# Substitutions in an antibody Fv against an HMA domain-containing protein

The target is an HMA domain-containing protein from the Bacteroidota/Chlorobiota group.

Target sequence: MEVFVFKTNIYRLNHLEKLKPVINNHKGIQAWSVDLQDIDKVLRVEAELSSPAEIIHLVNKAGFYCEELPD

Starting Fv, numbered sequentially along each chain: VH: QVQLVQSGGGLVKPGGSLRLSCAASGFTDNYNPMSWIRQAPGKGLEWVSDIMQNGAEIEYADFVKGRLTISRDNVKNSMYLHMNSLRVEDTAVYYCARMEGHGLVWGQGTLVTVSA VL: EIVMTQSPGTLSLSPGETATLSCRASQMLINKLFAWYQQRRGQAPRLLIYGASKRATDTPDRFRGSGSGTDFILTISRLEPEDFAVYYCQYLSYNSYTFGQGTKLEIK

Here is the predicted structure of the unmutated complex.
């Protein structure tokens, strides 16, 4: 289980609803959340993945900006 | 700091068209969401529309009904509001705004007057 | 849909006094999505309070946000001349921005 954190531009509840089906259909992702109050709108993902690239692709496919944050 | 400079307002007759412009500067990223918010004379603030960085995620207020179209040009760092079929009740100061940190940074406002 | 109703509509006070502005929502709100904006005459609005209670950059400490759920309060202590303005509560609603109708704070 790896934890990945990303900067995003997800700032509204309906953005989360658009993201849900894209992320929730991925079997390697166990949990995720977005801190809408954070200045970076941080997306946190718990996943059985070797790299963040797949998550970035999913978020971009949903229409949102996504950049890995250094830990 | 981020600055938003607006242009393109004026006086038009009902049924007319205008294009509002908002030029943004003082930032390094093109992904921040941008918005149009309006204020009729002596009235409160009313949200009009939002646009995300790639233009694929756009939201409009119900009253827009296809008459107003938001667009964004990241090369020019600009956002536009294309206004068609204007009505007297569209008379307002139109603000562009950009999400920065915890809330909106606003432009100076552009007056649109729709009058016969 | 969410409706936010501000009270009073107009509040008349003198410099040095304390202003209390109310915003009531038609349903339970998430505090982190709630904000207060100030609009001085002839100017664009500016962010004062975010997350219901946190002061934005450059917001003086005499501005205090409080409340939760359906009832939110903006308190302005030791009113200064530049504080006489219109104040809006704002919520990041599901797919929109919702604003209250505004409270005008004017010199008595």
């Amino acid at each position: 289980m790896e934890v990945f954190v990303f900067k995003t531009n997800i700032y509204r509840l309906n953005h989360l609803e658009k993201l849900k089906p894209v992320i929730n259909n991925h079997k390697g992702i166990q949990a995720w959340s977005v801190d809408l109050q954070d200045i970076d709108k941080v997306l946190r993902v718990e996943a059985e993945l070797s790299s963040p690239a797949e998550i970035i692709h999913l978020v971009n496919k949903a229409g949102f900006y996504c950049e890995e944050l250094p830990d | 700091q981020v600055q938003l400079v607006q242009s393109g307002g004026g006086l038009v007759k009902p049924g007319g068209s205008l294009r509002l412009s908002c030029a943004a500067s003082g930032f390094t990223d093109n992904y921040n969401p941008m918005s149009w918010i309006r204020q009729a004379p002596g009235k409160g603030l009313e949200w009009v529309s939002d646009i995300m960085q790639n233009g694929a995620e756009i939201e409009y207020a119900d009253f827009v009904k296809g008459r107003l179209t938001i667009s964004r040009d990241n090369v020019k760092n600009s956002m536009y509001l294309h206004m068609n079929s204007l009505r007297v009740e569209d008379t307002a100061v139109y603000y562009c705004a950009r999400m920065e940190g915890h809330g909106l940074v606003w432009g100076q406002g552009t007056l649109v007057t729709v009058s016969a | 849909e969410i409706v936010m109703t501000q009270s009073p509509g107009t509040l008349s006070l003198s410099p040095g006094e304390t202003a209390t502005l109310s915003c009531r929502a038609s349903q339970m709100l998430i505090n982190k999505l709630f904000a207060w904006y100030q609009q001085r005459r002839g100017q664009a609005p500016r962010l004062l309070i975010y997350g219901a209670s946190k002061r934005a950059t450059d917001t003086p400490d005499r501005f205090r946000g409080s409340g939760s759920g359906t009832d939110f309060i903006l308190t302005i202590s030791r009113l200064e001349p530049e504080d006489f303005a219109v104040y809006y509560c704002q919520y990041l609603s599901y797919n929109s921005y919702t604003f209250g109708q505004g409270t005008k704070l004017e010199i008595k």

All structures and effects on binding are computed, not measured, and rest on how a structure prediction model judges the interface.

1. The first candidate carries VL N95D in CDR-L3, where the asparagine rests against target N14. Predicted binding is improved, and the candidate becomes the incumbent. The aspartate keeps that contact and adds a backbone hydrogen bond to target R12. A negative charge near the arginine, introduced with almost no change of shape, plausibly helps.

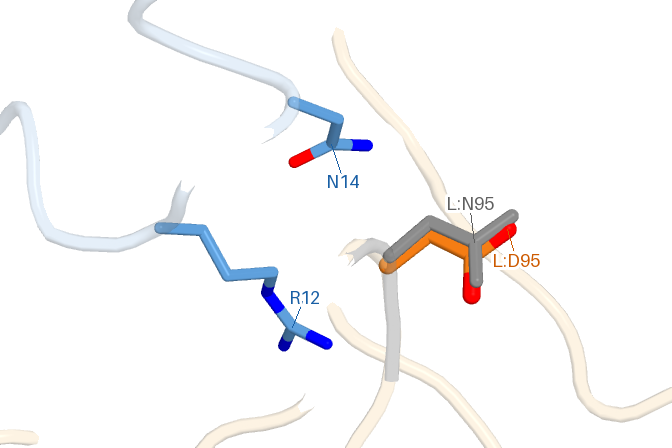
VL N95D with target R12 and N14, showing the old side chain in gray, the new one in orange and target residues in blue. Throughout, dashed lines are the polar contacts of just the one model drawn; some don't hold up in repeat predictions, and the text doesn't count them.

2. VL S93D places another carboxylate in the same loop, replacing a serine that only grazes target R12. Predicted binding is essentially unchanged, and the serine stays. The aspartate is just as marginal a contact, so its charge probably lies too far out to matter.

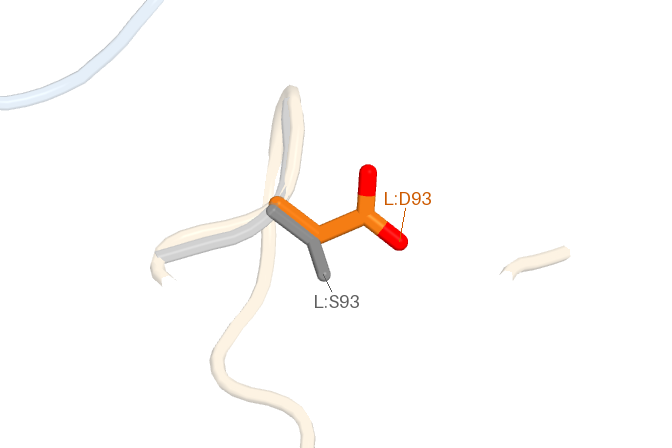
VL S93D, with no target residue near enough to be drawn.

3. VH D50A removes a CDR-H2 aspartate that hydrogen-bonds to target Y11 and forms a salt bridge with target R12. The predicted effect is strongly negative, and the incumbent stands. The model finds no reliable placement for the altered Fv. Alanine can make neither interaction, which suggests that this carboxylate anchors the target loop.

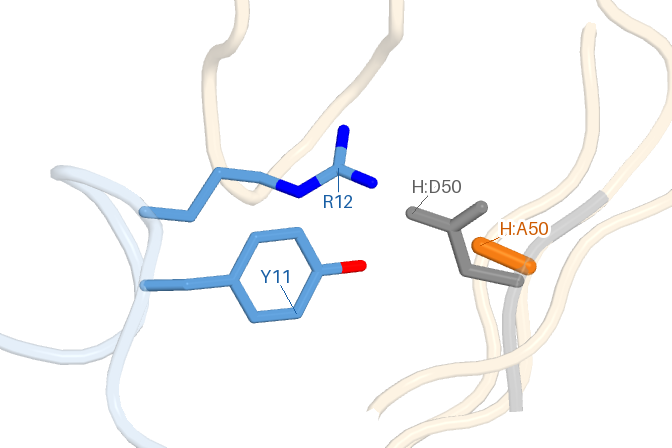
VH D50A laid onto the incumbent's pose, with target Y11 and R12.

4. VL Y97W enlarges a CDR-L3 aromatic residue that lies against target Y11 and R12. The substitution is predicted to strengthen binding and is carried forward. Tryptophan both packs against Y11 and hydrogen-bonds to it, while VH E59 gains a salt bridge with target K18. The indole, a broader ring with its own hydrogen-bond donor, may fit the target tyrosine better.

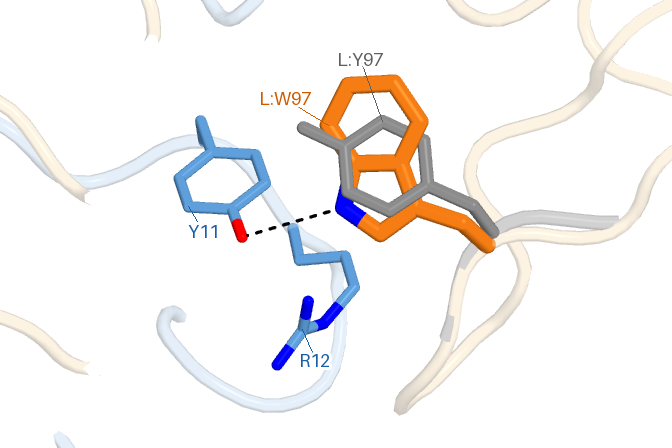
VL Y97W with target Y11 and R12.

5. VL L92T exchanges a CDR-L3 leucine touching target Y11 for a smaller, polar residue. The predicted effect is neutral, so the incumbent is retained. Threonine still reaches Y11, although the hydrogen bond from VL W97 to that residue disappears. Neither that bond nor the full bulk of leucine seems essential.

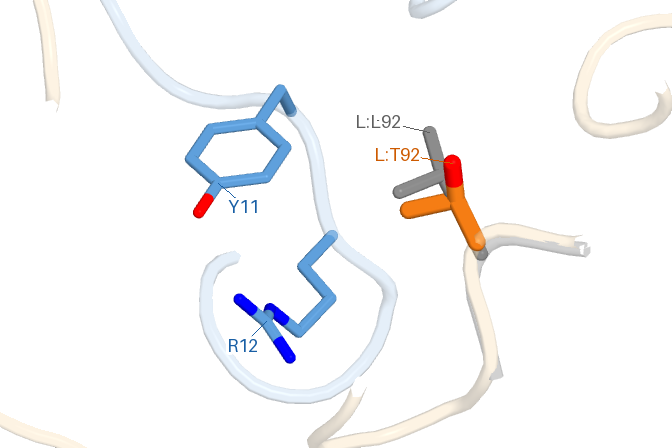
VL L92T with target Y11 and R12.

6. In CDR-L1, VL L33W replaces a leucine that meets target L13 and L36. Predicted binding is sharply reduced, and the candidate is set aside. No dependable pose emerges from which to read new contacts. A likely explanation is that the rigid indole is too large for the space beside the two target leucines.

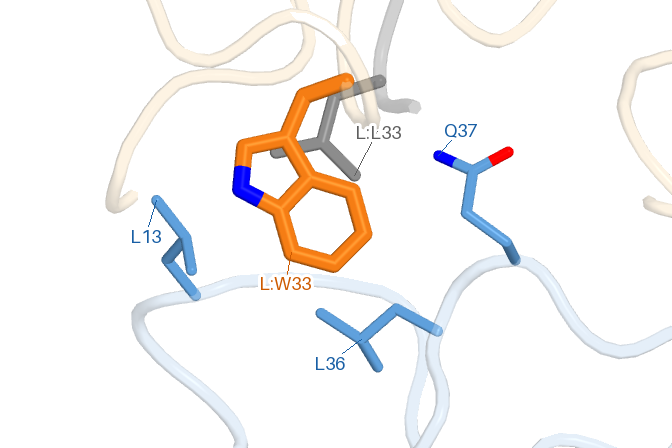
VL L33W with target L13, L36 and Q37.

7. VH M52L alters a CDR-H2 methionine nestled among target N9, Y11, H15 and F64. The substitution is predicted to weaken binding greatly and is not kept. Leucine retains the other partners but loses H15. Nearby, VH Q53 disengages from target G63 and F64, and VH P33 from target N9, while VL gains contacts with target R12 and L13. The long, flexible methionine appears to fit this site in a way that a branched side chain of similar volume cannot.

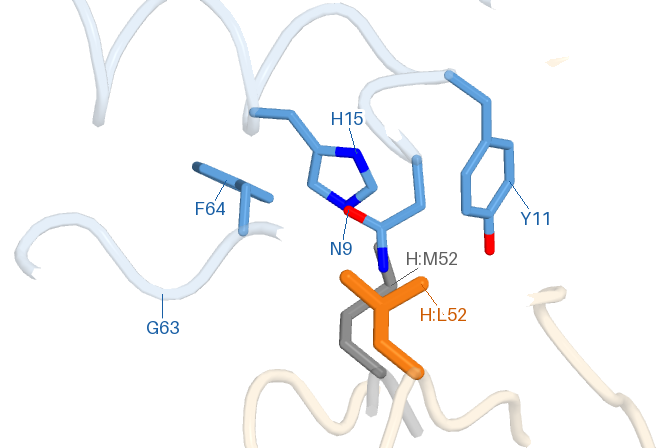
VH M52L with target N9, Y11, H15, G63 and F64.

8. VH Q53L changes the adjacent glutamine, which hydrogen-bonds to target N9 and the backbone of G63 while lying against F64 and Y65. Predicted binding is reduced, leaving the incumbent in place. Leucine merely brushes N9, and a new salt bridge between VH D29 and target K7 accompanies several losses elsewhere. The position probably needs an amide's ability to link polar groups on two target loops.

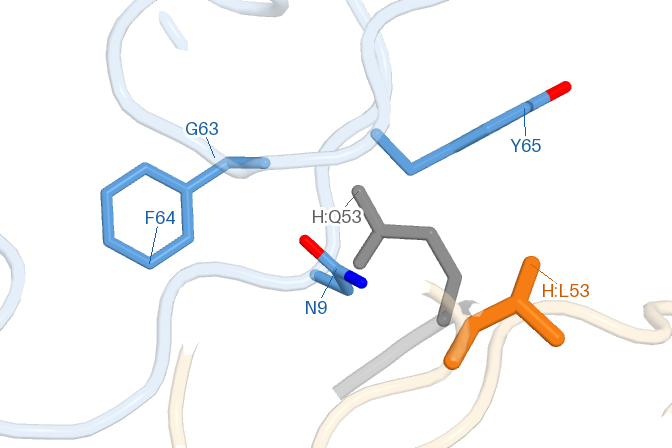
VH Q53L with target N9, G63, F64 and Y65.

9. VL Y50R puts a positive charge at a framework position whose tyrosine makes glancing contact with target Q37. The predicted effect is negative, and the tyrosine remains. Arginine engages Q37 no more closely, and CDR-H3 loses the hydrogen bonds from VH G101 to target K41 and from VH H102 to the Q37 backbone. Despite added contacts to target R12 elsewhere, an indirect disturbance of CDR-H3 may account for the cost.

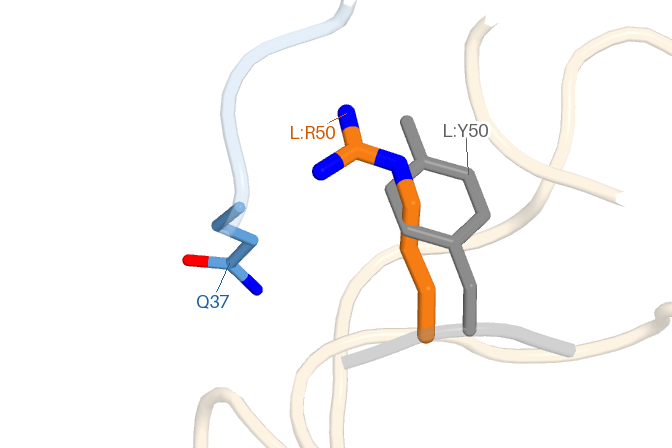
VL Y50R with target Q37.

10. VH Y31L replaces a CDR-H1 tyrosine that leans on target Y65 and makes a backbone hydrogen bond to target N9. Predicted binding falls steeply, and the substitution is dropped. Leucine preserves both interactions, so the local contacts do not explain the loss. Farther away, the VH E59 salt bridge and VL W97 hydrogen bond vanish. An aromatic ring may simply cover this surface better.

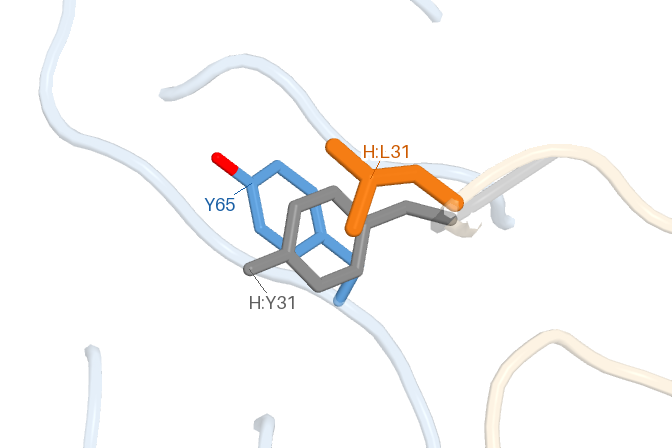
VH Y31L with target Y65.

11. VL S93D returns, now in an incumbent containing VL W97, with the serine still at the fringe of target R12. Predicted binding is again about the same, and the substitution is not adopted. Aspartate hardly reaches the arginine, and VH E57 loses its packing against target K18. Extra negative charge in CDR-L3 is apparently not enough in itself.

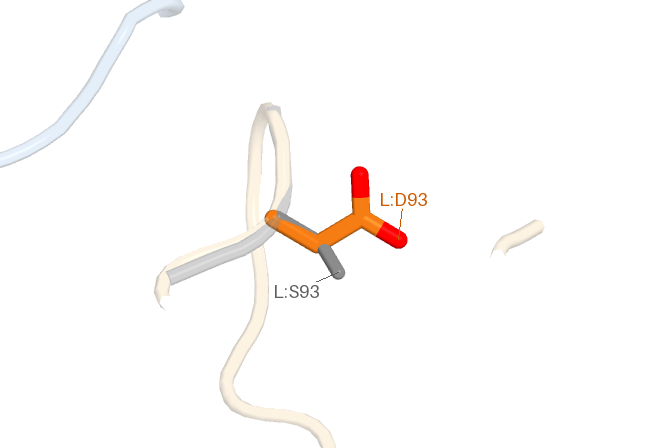
VL S93D in the Fv containing VL W97, with no target residue close enough to show.

12. VH E57I removes a CDR-H2 glutamate that forms a salt bridge with target K18 and packs against K18, G63 and F64. The predicted effect is positive, making this candidate the incumbent. Isoleucine keeps the packing, although K18 loses its salt bridges to both this position and VH E59, and the VL W97 hydrogen bond also goes. Exposed ion pairs often contribute little, and a hydrocarbon side chain may better suit the phenylalanine ring and the lysine's aliphatic stem.

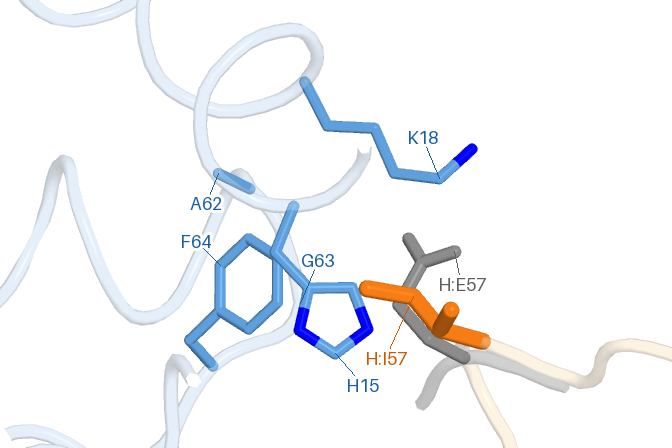
VH E57I with target H15, K18, A62, G63 and F64.

13. This candidate combines VH D29F, VL K32V and VL L92T. The CDR-H1 aspartate has no persistent target contact, the CDR-L1 lysine lies against target Q37, and the leucine touches target Y11. Together they improve predicted binding, and all three enter the incumbent. VH F29 still lacks a steady partner, VL V32 meets target L36 and Q37, and VL T92 meets target Y11 and R12. VL Y94 and S96 gain backbone hydrogen bonds to target N14 and R12, respectively, while a few contacts lapse, including that of VL L33 with target L36. The VL loops may sit more snugly, but no single substitution can be credited, and L92T alone is neutral in candidate 5.

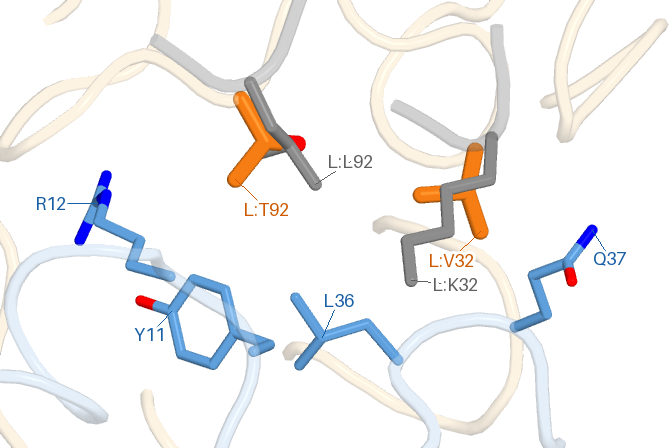
VL K32V and VL L92T with target Y11, R12, L36 and Q37.

14. VH D50V, VH H102W and VL S96E are introduced together. The aspartate bonds to target Y11 and R12, the CDR-H3 histidine rests on target I39, and the serine makes a backbone hydrogen bond to R12. Predicted binding is greatly reduced, and the incumbent holds. The complex cannot be modelled with confidence. Loss of the VH D50 carboxylate is a reasonable suspect, given candidate 3, but the other substitutions may contribute.

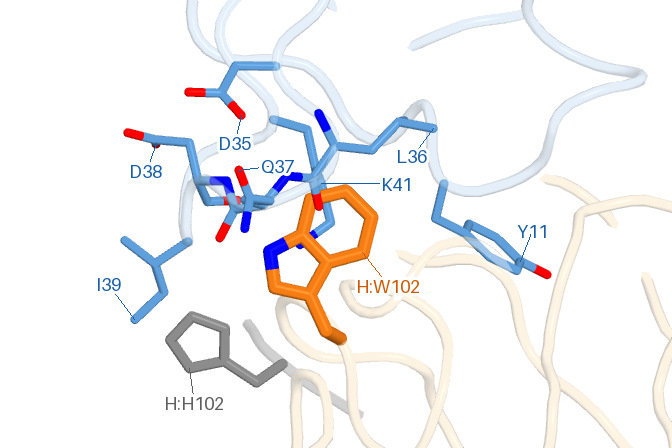
VH H102W laid onto the incumbent's pose, with target Y11, D35, L36, Q37, D38, I39 and K41.

15. This candidate carries VH Y31F, VL L33M and VL Y94N. VH Y31 contacts target K7, N9 and Y65, and VL L33 touches target L13. VL Y94 spans target L13, N14 and E17, with backbone hydrogen bonds to N14. The set is predicted to weaken binding and is not retained. Phenylalanine keeps the tyrosine's partners and adds target T8, methionine shifts to target R12, and asparagine holds only N14. Lost packing on the target helix at L13 and E17 is a plausible cause, though the substitutions are not tested separately.

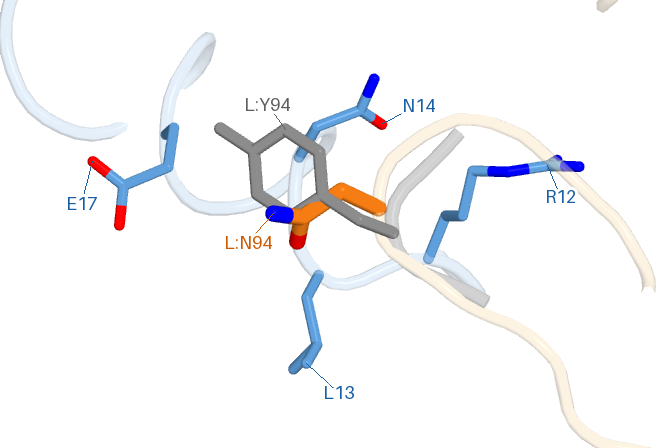
VL Y94N with target R12, L13, N14 and E17.

The best design overall is candidate 13, which carries VH D29F and E57I with VL K32V, L92T, N95D and Y97W. Its interface is confidently modelled, and its predicted binding is much improved over the starting Fv.

Final sequences: VH: QVQLVQSGGGLVKPGGSLRLSCAASGFTFNYNPMSWIRQAPGKGLEWVSDIMQNGAIIEYADFVKGRLTISRDNVKNSMYLHMNSLRVEDTAVYYCARMEGHGLVWGQGTLVTVSA VL: EIVMTQSPGTLSLSPGETATLSCRASQMLINVLFAWYQQRRGQAPRLLIYGASKRATDTPDRFRGSGSGTDFILTISRLEPEDFAVYYCQYTSYDSWTFGQGTKLEIK

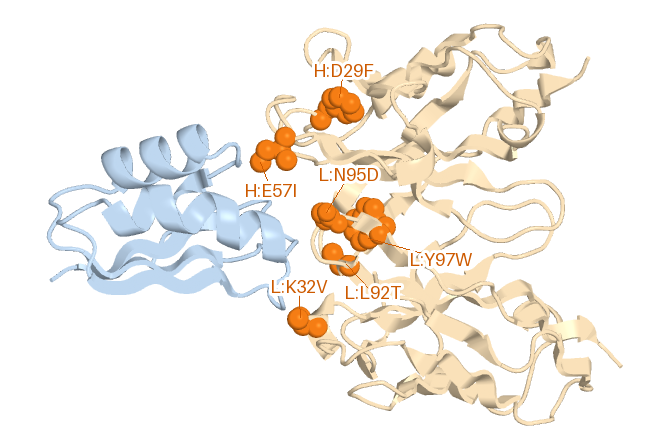
The final complex, with the target in pale blue, the Fv in pale orange and side chains that differ from the start as orange spheres.

The predictions favor a binder built around the target loop containing N9, Y11 and R12. They call for a carboxylate at VH 50 to engage Y11 and R12, a flexible methionine at VH 52 reaching target H15 and F64, and a glutamine at VH 53 linking target N9 to G63. An aromatic ring appears preferable at VH 31, as does tryptophan at VL 97.

Around this core, the predictions favor aspartate at VL 95 and isoleucine at VH 57. Combined substitutions lend more tentative support to valine at VL 32 and to keeping VL L33 and Y94 against the target helix, while aspartate at VL 93 offers no evident gain. The changes to avoid are removing the VH 50 carboxylate, placing leucine at VH 31, 52 or 53, enlarging VL 33 to tryptophan, and introducing arginine at VL 50.